User: I have a nanobody designed against an autophagy-related protein from Paramecium. How does it sit on its target?

Target: MNAQTKSSFKERHTLEERIKLYQTKQLAYPSKILIILEQFIDSSSTSQLQQQHIIKRCAADPEQLMVTFEGDISLLFKKKIPKAQHISLFFFINNVLPQKDQTMGQLQKKMQDQEDGFLYIQVKSLETLGSL

Starting nanobody: EVQVVESGGGLVQPGGSLRLSCAASGFTFSFRPSEFAWYRQAPGNQHERVAIIAIDGITAYRDSVKGRFTISRDNAKNTGYLQMNSLKSEDTAVYYCATHTPIRLSGPPSKRYWGQGTQVTVSS

A model of the two together, with the target as the first chain:
């Protein structure tokens, strides 16, 4: 894999590029919340592999609650990885867990990136047996 | 085309019960409703969210209905339900069901669909 699959969205794109991407998507979907979804993957079956960032972009309805957004994303992960059915997923924005009853629009207004406008959401897992 | 149809509204005395249904149809076979949400709007007021149930079954309720209302869903039928017990005059409103298409990665944005509404009237 090249270095771009190991790096965050902000490491892959300059600020000027991120602003242009945001503006382009905003023109296409002016009423939607533009999200950069970052998943950290650690391949435990092959020790010493580097942590990888999987980056997805999506656009959400501003009235959708964070709790239902988390449900949608969790279902997608559990379909692709059957043993992940027992893994809890946590969603972070600016290094904090958001309140689940907030709308995506409220979260954008409060927590969107101050430089490029995207709402950055990091998806992390917590192993039930390996909790530190 | 996606359709959302509510049923089960009516006139009831204070302390009574009603069960609302929300049938969602027209989703593609690879998608199902992401959430079912119930909103209500009384004359002269803005709409307010009453209850929501996520695709994985997690629920949330407005404080004024906690303990009286129960939301549920039947994923095989793409149908959501709102059981309303111990109804009060302040629960009088048109009740709307809403649902979403699920979040799509690298595809069109999710979209919200509304039903036409069903009247609930609580009057002594």
């Amino acid at each position: 894999m090249n270095a771009q699959t190991k790096s965050s969205f902000k490491e892959r794109h300059t600020l000027e590029e991120r602003i242009k991407l945001y503006q382009t998507k905003q023109l296409a979907y002016p009423s939607k919340i533009l999200i950069i979804l970052e998943q950290f993957i650690d391949s435990s079956s092959t020790s010493q592999l580097q942590q990888q960032h999987i980056i997805k972009r999506c656009a959400a309805d501003p009235e959708q609650l964070m709790v239902t957004f988390e449900g949608d994303i969790s279902l997608l992960f559990k379909k692709k990885i059957p043993k992940a059915q027992h893994i809890s997923l946590f969603f972070f924005i600016n290094n904090v867990l958001p309140q689940k009853d907030q709308t995506m629009g409220q979260l954008q207004k409060k927590m969107q990136d101050q430089e490029d406008g995207f709402l950055y959401i990091q998806v992390k897992s917590l192993e039930t047996l390996g909790s530190l | 085309e996606v359709q959302v149809v509510e049923s089960g509204g009516g006139l009831v005395q204070p302390g009574g019960s009603l069960r609302l249904s929300c049938a969602a149809s027209g989703f593609t076979f690879s998608f199902r409703p992401s959430e079912f949400a119930w909103y209500r709007q009384a004359p002269g007021n803005q709409h307010e969210r009453v209850a929501i149930i996520a695709i994985d079954g997690i629920t949330a309720y407005r404080d004024s209905v906690k303990g009286r209302f129960t939301i549920s869903r039947d994923n095989a039928k793409n149908t959501g339900y709102l059981q309303m017990n111990s109804l009060k005059s302040e629960d009088t409103a048109v009740y709307y069901c809403a649902t979403h298409t699920p979040i799509r990665l690298s595809g069109p944005p999710s979209k919200r669909y509304w039903g036409q509404g069903t009247q609930v009237t609580v009057s002594s």

Advisor: CDR3 lies across a target strand and the neighboring helix, with binder Ile103 and Leu105 against a largely hydrophobic patch. CDR1 and CDR2 meet the same helix around target Thr68, and the binder's framework residue Arg49 rests on target Leu65. Numbering is sequential along each chain, not by an antibody scheme.

Every structure and effect described here comes from computational prediction, not from measurement.

User: Taking this as the parent sequence, what do R104V and L105Q do together?

Advisor: Binder Arg104 only grazes target Cys58, while Leu105 lies against target Lys56, Cys58 and Leu76. The mutant ranks far lower. No reliable pose emerges, so putting a polar glutamine on a hydrophobic patch is only a likely cause, and R104V may contribute.

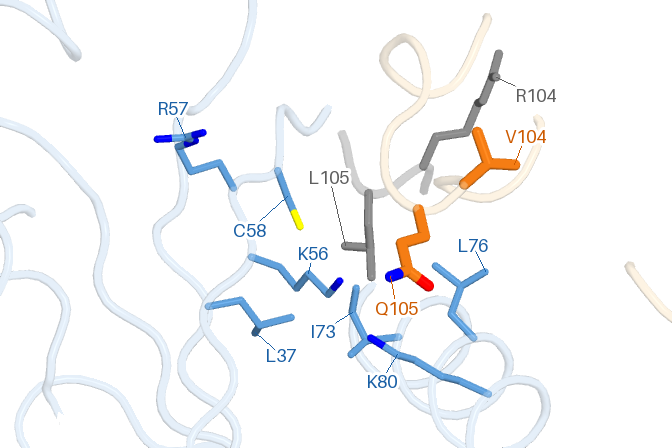
R104V and L105Q near target Lys56, Cys58 and Leu76, with old side chains gray, new ones orange and target residues blue. Throughout, dashed lines are the polar contacts of just the one model drawn; the description keeps to bonds found in a majority of the models.

User: What about A54S with S110R?

Advisor: Ala54 in CDR2 touches target Thr68, and Ser110 in CDR3 hydrogen-bonds through its backbone to target Lys32. The pair is predicted to be tolerated, with no gain, so the parent sequence stays. Ser54 still touches Thr68, while Arg110 forms a salt bridge with target Asp61 and a hydrogen bond to Gln64. Contacts lost by binder His100 and Pro109 may offset these additions.

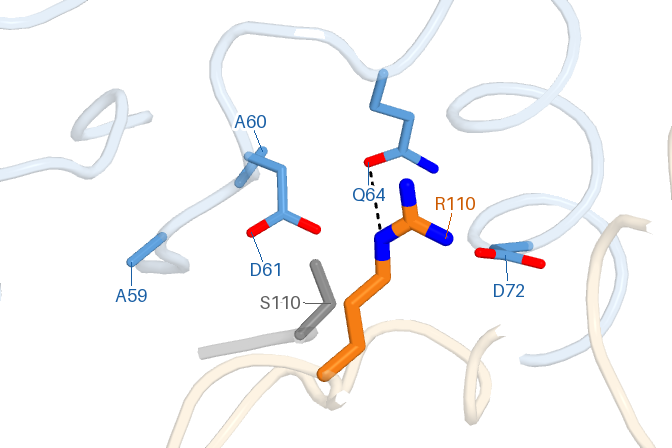
S110R beside target Asp61 and Gln64.

User: And I103A with S110D?

Advisor: Binder Ile103 nestles among target Cys58, Ala60, Phe69, Asp72 and Ile73, and Ser110 has its backbone bond to target Lys32. The predicted effect is strongly negative, and the pose is uncertain. Alanine could leave the pocket underfilled, and aspartate could repel target Asp61, but the two effects cannot be separated.

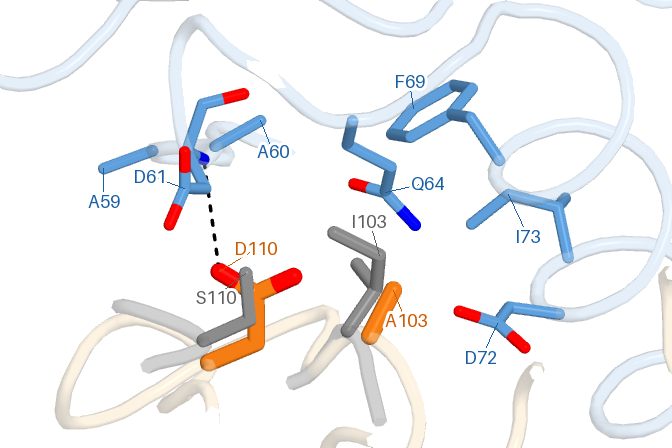
I103A and S110D with target Asp61, Phe69 and Ile73.

User: How does K111G fare?

Advisor: Lys111 in CDR3 just brushes target Lys32. The mutant is predicted to bind worse and has no dependable pose. So faint a contact hardly explains this, though glycine may loosen the loop.

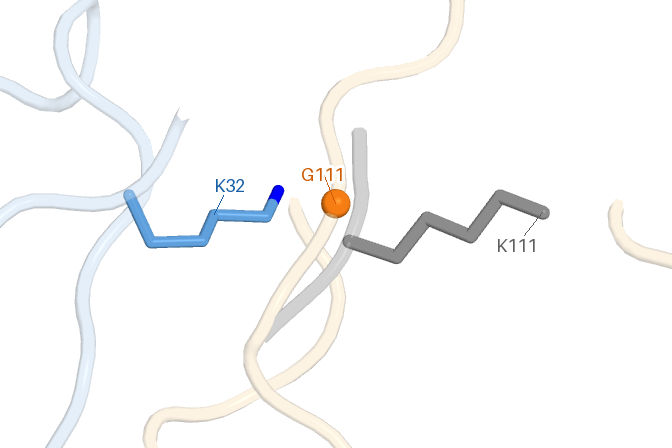
K111G near target Lys32.

User: What if both serines change, in S34N and S110N?

Advisor: Ser34 in CDR1 hydrogen-bonds to target Asp72, and the backbone of binder Ser110 to target Lys32. The mutant ranks about level with the parent sequence and is not kept. Asn34 preserves the Asp72 bond and takes up contact with target Thr68, which binder Ala54 loses. Asn110 only skims the target, so small gains and losses may cancel.

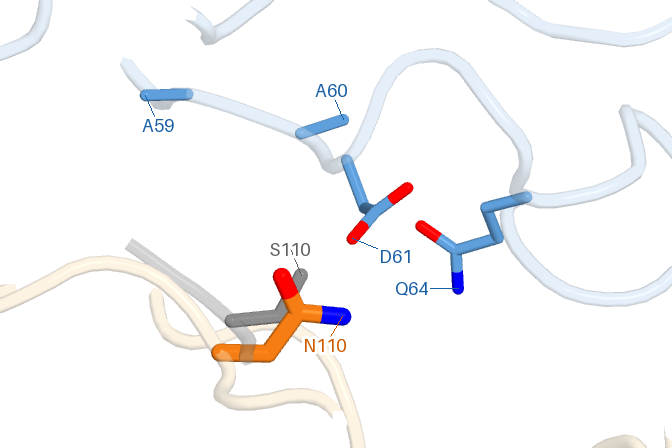
S110N near target Ala59, Asp61 and Gln64.

User: What does A54Y do?

Advisor: Binder Ala54 sits against Thr68 on the target helix. Tyrosine here is predicted to be severely damaging. The complex cannot be modelled with confidence, but the ring probably needs more room than this spot offers.

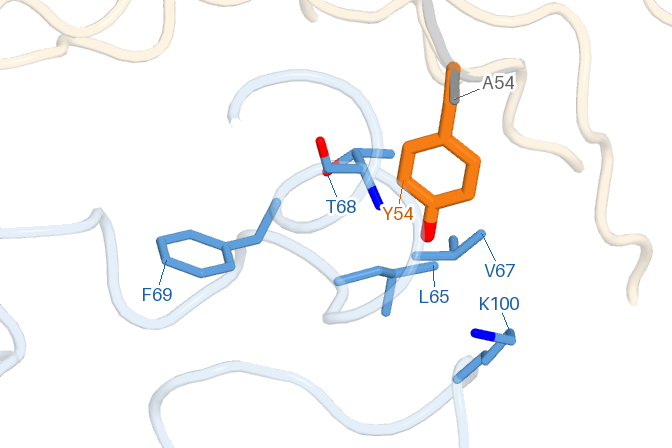
A54Y laid onto the parent sequence's pose, near target Leu65, Val67 and Thr68.

User: And P102Y?

Advisor: Pro102 in CDR3 has only a glancing contact with target Asp72. The mutant ranks lower, without a trustworthy pose. Proline restricts the backbone, so its role may be to position the neighboring Ile103.

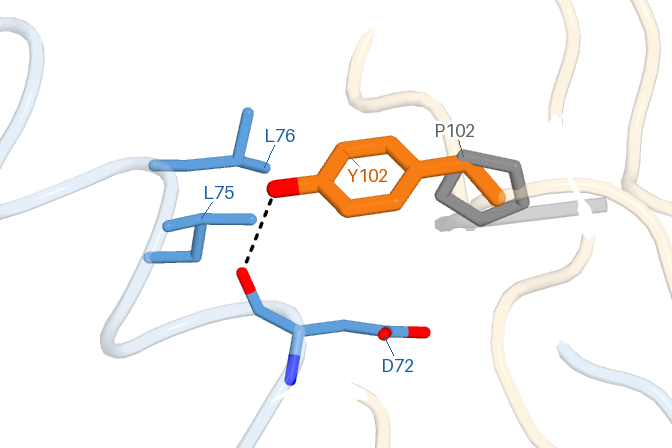
P102Y beside target Asp72, Leu75 and Leu76.

User: What happens with R112N?

Advisor: Arg112 in CDR3 forms a salt bridge with target Asp61 and leans on Glu63. The predicted effect is negative. The new contacts are uncertain, but a short, neutral asparagine is plausibly a poorer match for this acidic loop.

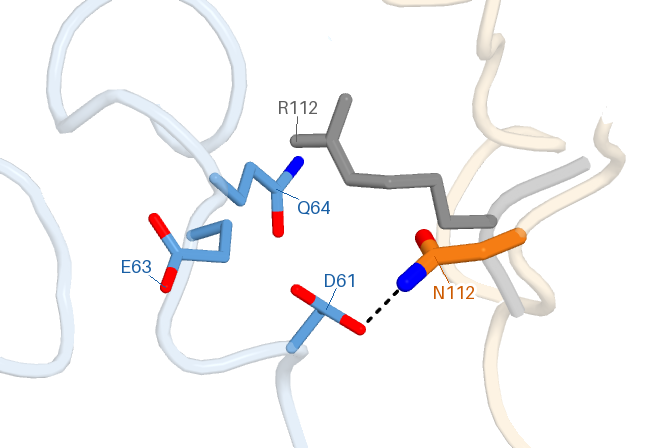
R112N near target Asp61 and Glu63.

User: How about I103H with S106E?

Advisor: Binder Ile103 fills the pocket by target Phe69 and Ile73, while Ser106 pairs backbone to backbone with target Arg57. This mutant is predicted to bind worse, and its placement is unresolved. A polar histidine ring may suit the pocket poorly, although the glutamate could also be responsible.

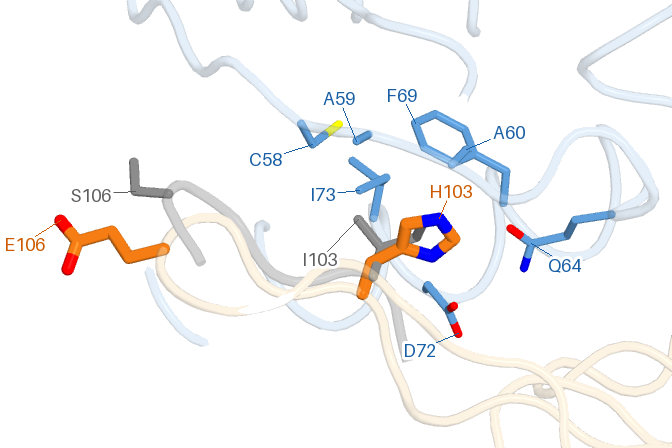
I103H and S106E with target Cys58, Phe69 and Ile73.

User: What does A54S do alone?

Advisor: It adds a hydroxyl to binder Ala54, which touches target Thr68. The predicted effect is neutral, and the parent sequence is unchanged. Serine keeps the contact, which, set beside the tyrosine result, suggests that size matters more than polarity here.

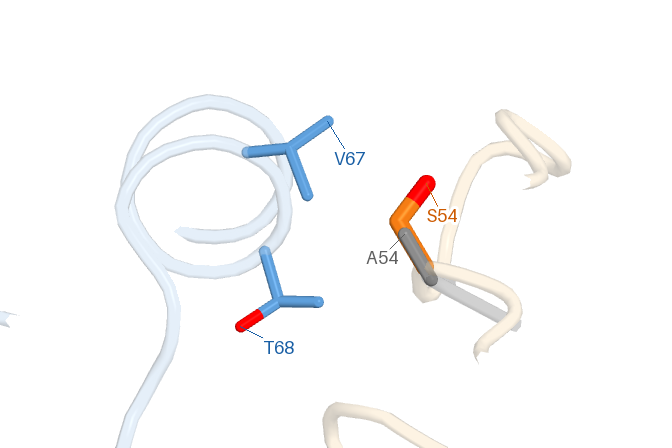
A54S beside target Val67 and Thr68.

User: And E35D?

Advisor: Glu35 in CDR1 rests on target Thr68 and hydrogen-bonds to it. The mutant ranks far higher and becomes the parent sequence. Asp35 keeps both interactions, while binder Ser110 gains hydrogen bonds to target Gln64 and to the backbone of target Ala59 and Asp61. Aspartate has the same charge but is one carbon shorter, which may let CDR3 settle more snugly against the target.

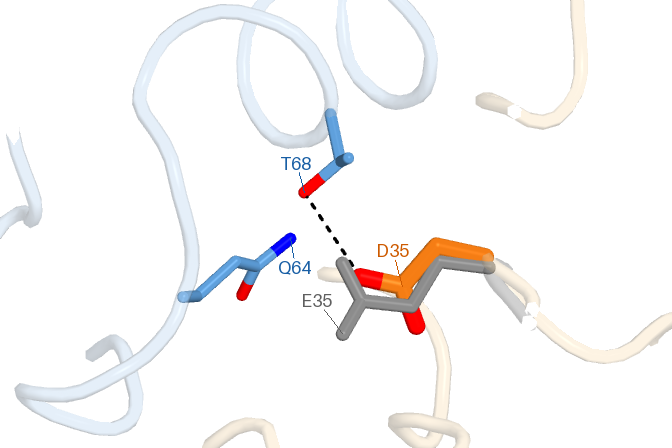
E35D near target Gln64 and Thr68.

User: What about H100S?

Advisor: In the new parent sequence, His100 in CDR3 hydrogen-bonds to target Asp61 and lies against both it and Gln64. The mutation is predicted to be highly damaging. Ser100 makes no lasting contact, binder Ile52 and Ala54 leave target Thr68, and Ile103 leaves target Cys58, although Ala54 picks up target Val67. Serine seems too short to reach, and the wider interface may shift as a result.

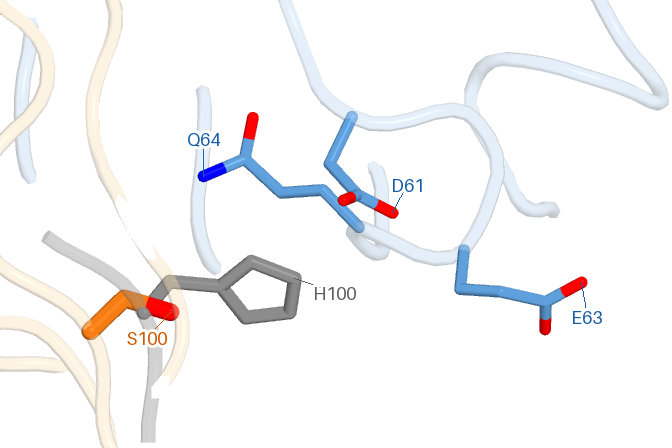
H100S beside target Asp61, Glu63 and Gln64.

User: How does S106G compare?

Advisor: Ser106 in CDR3 has no consistent target contact in the current parent sequence. With glycine, the nanobody is predicted to bind better, and the mutation is carried forward. Gly106 restores the backbone pairing with target Arg57 seen in the starting design, and binder Ser110 adds one with target Asp61. Glycine's wider range of backbone angles probably helps the loop align with the target strand.

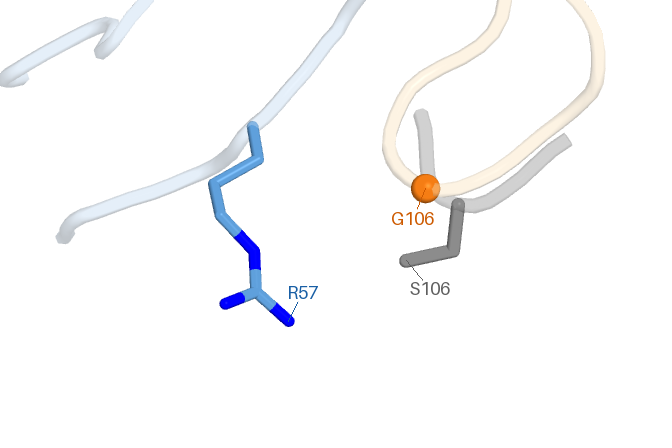
S106G next to target Arg57.

User: What do F31N and A60L do together?

Advisor: Neither Phe31 in CDR1 nor the binder's own Ala60, in CDR2, keeps in touch with the target. The pair is predicted to be advantageous, and both join the parent sequence. Leu60 reaches target Val67 and Asp101, Asn31 still has no stable contact, and binder Ile55 loses target Leu75. The leucine's added packing is the likelier cause, but this mutant does not isolate it.

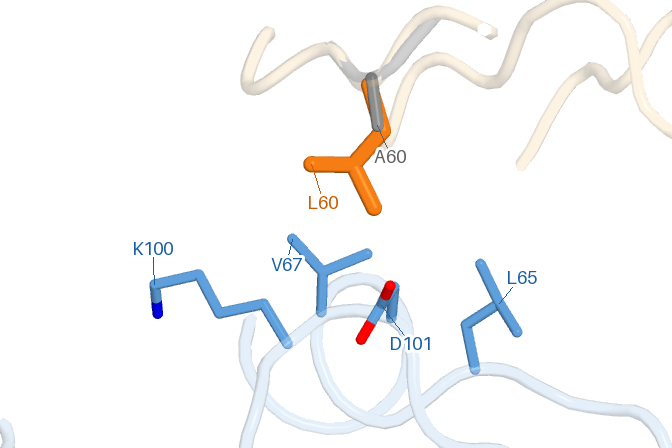
A60L near target Val67 and Asp101.

User: What about D35K?

Advisor: Binder Asp35 touches target Thr68 and hydrogen-bonds to it. The predicted effect is strongly negative. Lys35 keeps the contact without the hydrogen bond, and binder Ser34 loses a bond it now makes to target Gln64. With aspartate ahead of both glutamate and lysine, the site appears to favor a short hydrogen-bond acceptor.

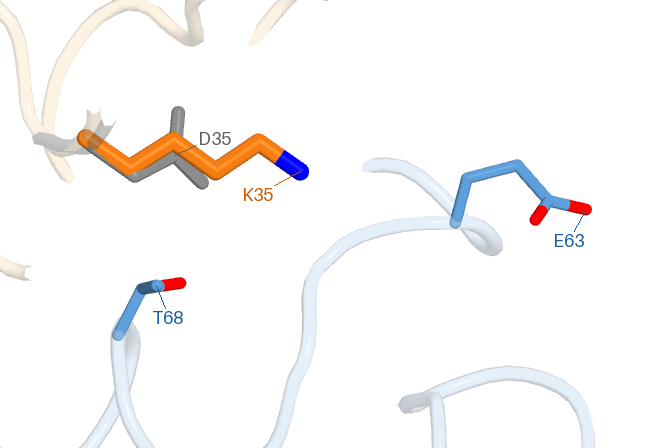
D35K with target Glu63 and Thr68.

User: And S110M?

Advisor: Binder Ser110 now hydrogen-bonds to target Lys32, Ala59, Asp61 and Gln64, using both backbone and hydroxyl. The mutant ranks far lower. Met110 merely rests against Asp61 and Gln64, and binder Ser34, Asp35 and His100 also lose hydrogen bonds. Arginine and asparagine are tolerated here in double mutants of the starting design, so serine may matter mainly once this network has formed.

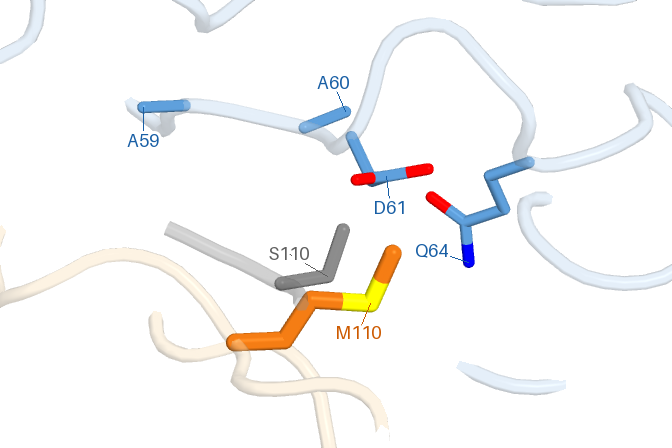
S110M beside target Ala59, Asp61 and Gln64.

User: What happens with L60A and H100A?

Advisor: Binder Leu60 contacts target Val67 and Asp101, while His100 engages target Asp61 and Gln64. This mutant is predicted to bind much worse. Neither alanine holds a contact, and binder Ser110 loses its bonds to Asp61 and Gln64, although binder Arg112 regains its salt bridge to Asp61. The result fits the cost of replacing histidine in H100S, but removing the leucine may add to it.

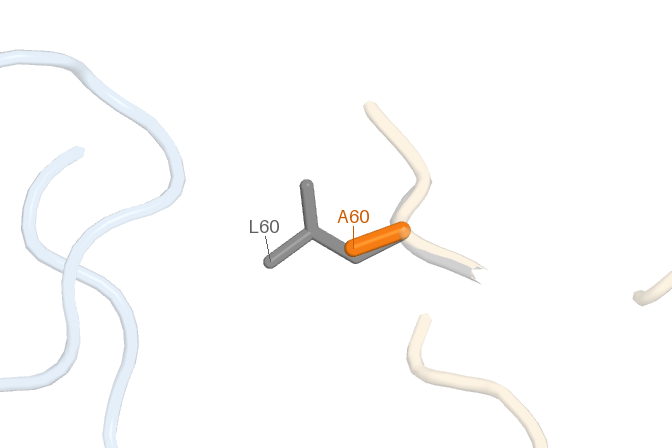
L60A, with the parent binder laid onto the mutant's pose.

User: How about S34G with R104S?

Advisor: Binder Ser34 hydrogen-bonds to target Gln64 and Asp72, whereas Arg104 only brushes target Arg57 and Cys58. The pair is predicted to be very damaging. Gly34 just grazes target Thr68, and Ser104 stays as marginal as the arginine. Binder His100 loses target Asp61 and Ser110 loses its backbone pairing with that residue, though the Arg112 salt bridge returns. Losing the Ser34 hydroxyl is a plausible cause, but R104S cannot be excluded.

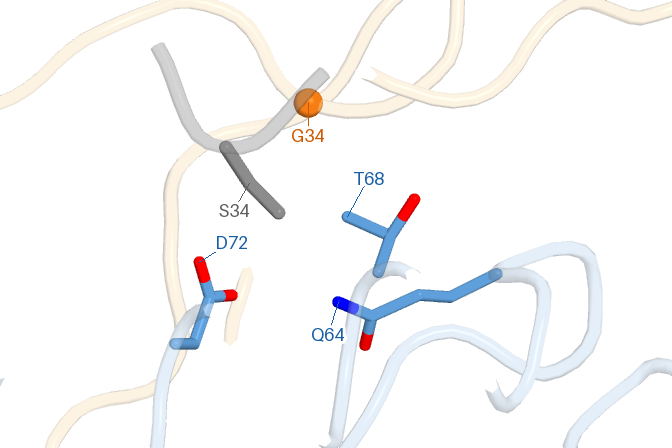
S34G near target Gln64, Thr68 and Asp72.

User: Which design ranks highest overall?

Advisor: The one carrying F31N, E35D, A60L and S106G. It ranks far above the start, and its interface is predicted with confidence.

Its sequence: EVQVVESGGGLVQPGGSLRLSCAASGFTFSNRPSDFAWYRQAPGNQHERVAIIAIDGITLYRDSVKGRFTISRDNAKNTGYLQMNSLKSEDTAVYYCATHTPIRLGGPPSKRYWGQGTQVTVSS

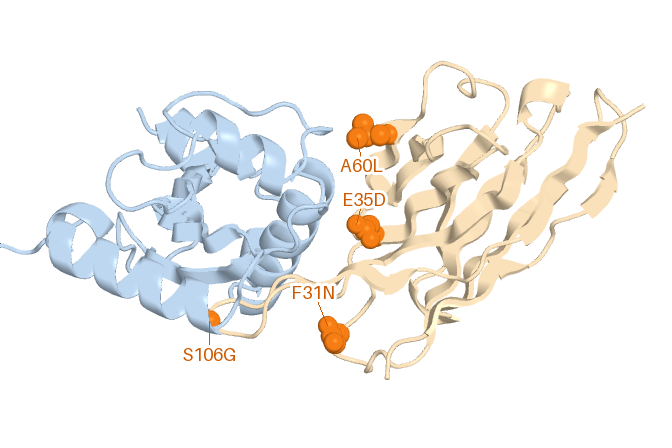
The whole final complex, with the target pale blue, the binder pale orange and side chains that differ from the start as orange spheres.

User: So what does this target want from a binder?

Advisor: The predictions favor aliphatic side chains at binder positions 103 and 105, over the patch formed by target Cys58, Phe69, Ile73 and Leu76, although that evidence comes from double mutants. Leucine at binder position 60 appears to extend the packing onto target Val67 and Asp101.

They also favor a closely fitted polar network: a short, acidic Asp35 at target Thr68, His100 and a small, hydroxyl-bearing Ser110 at target Asp61 and Gln64, and probably Ser34 at target Gln64 and Asp72. Binder Gly106 suits backbone pairing with the target strand, Arg112 suits the acidic loop, and position 54 does best when small.

They disfavor bulk at binder position 54, lysine at 35, short replacements for His100, methionine at 110 and, probably, small or polar residues on the hydrophobic patch. Binder Pro102 and Lys111 are also best kept, since even residues that scarcely meet the target may help hold CDR3 in shape.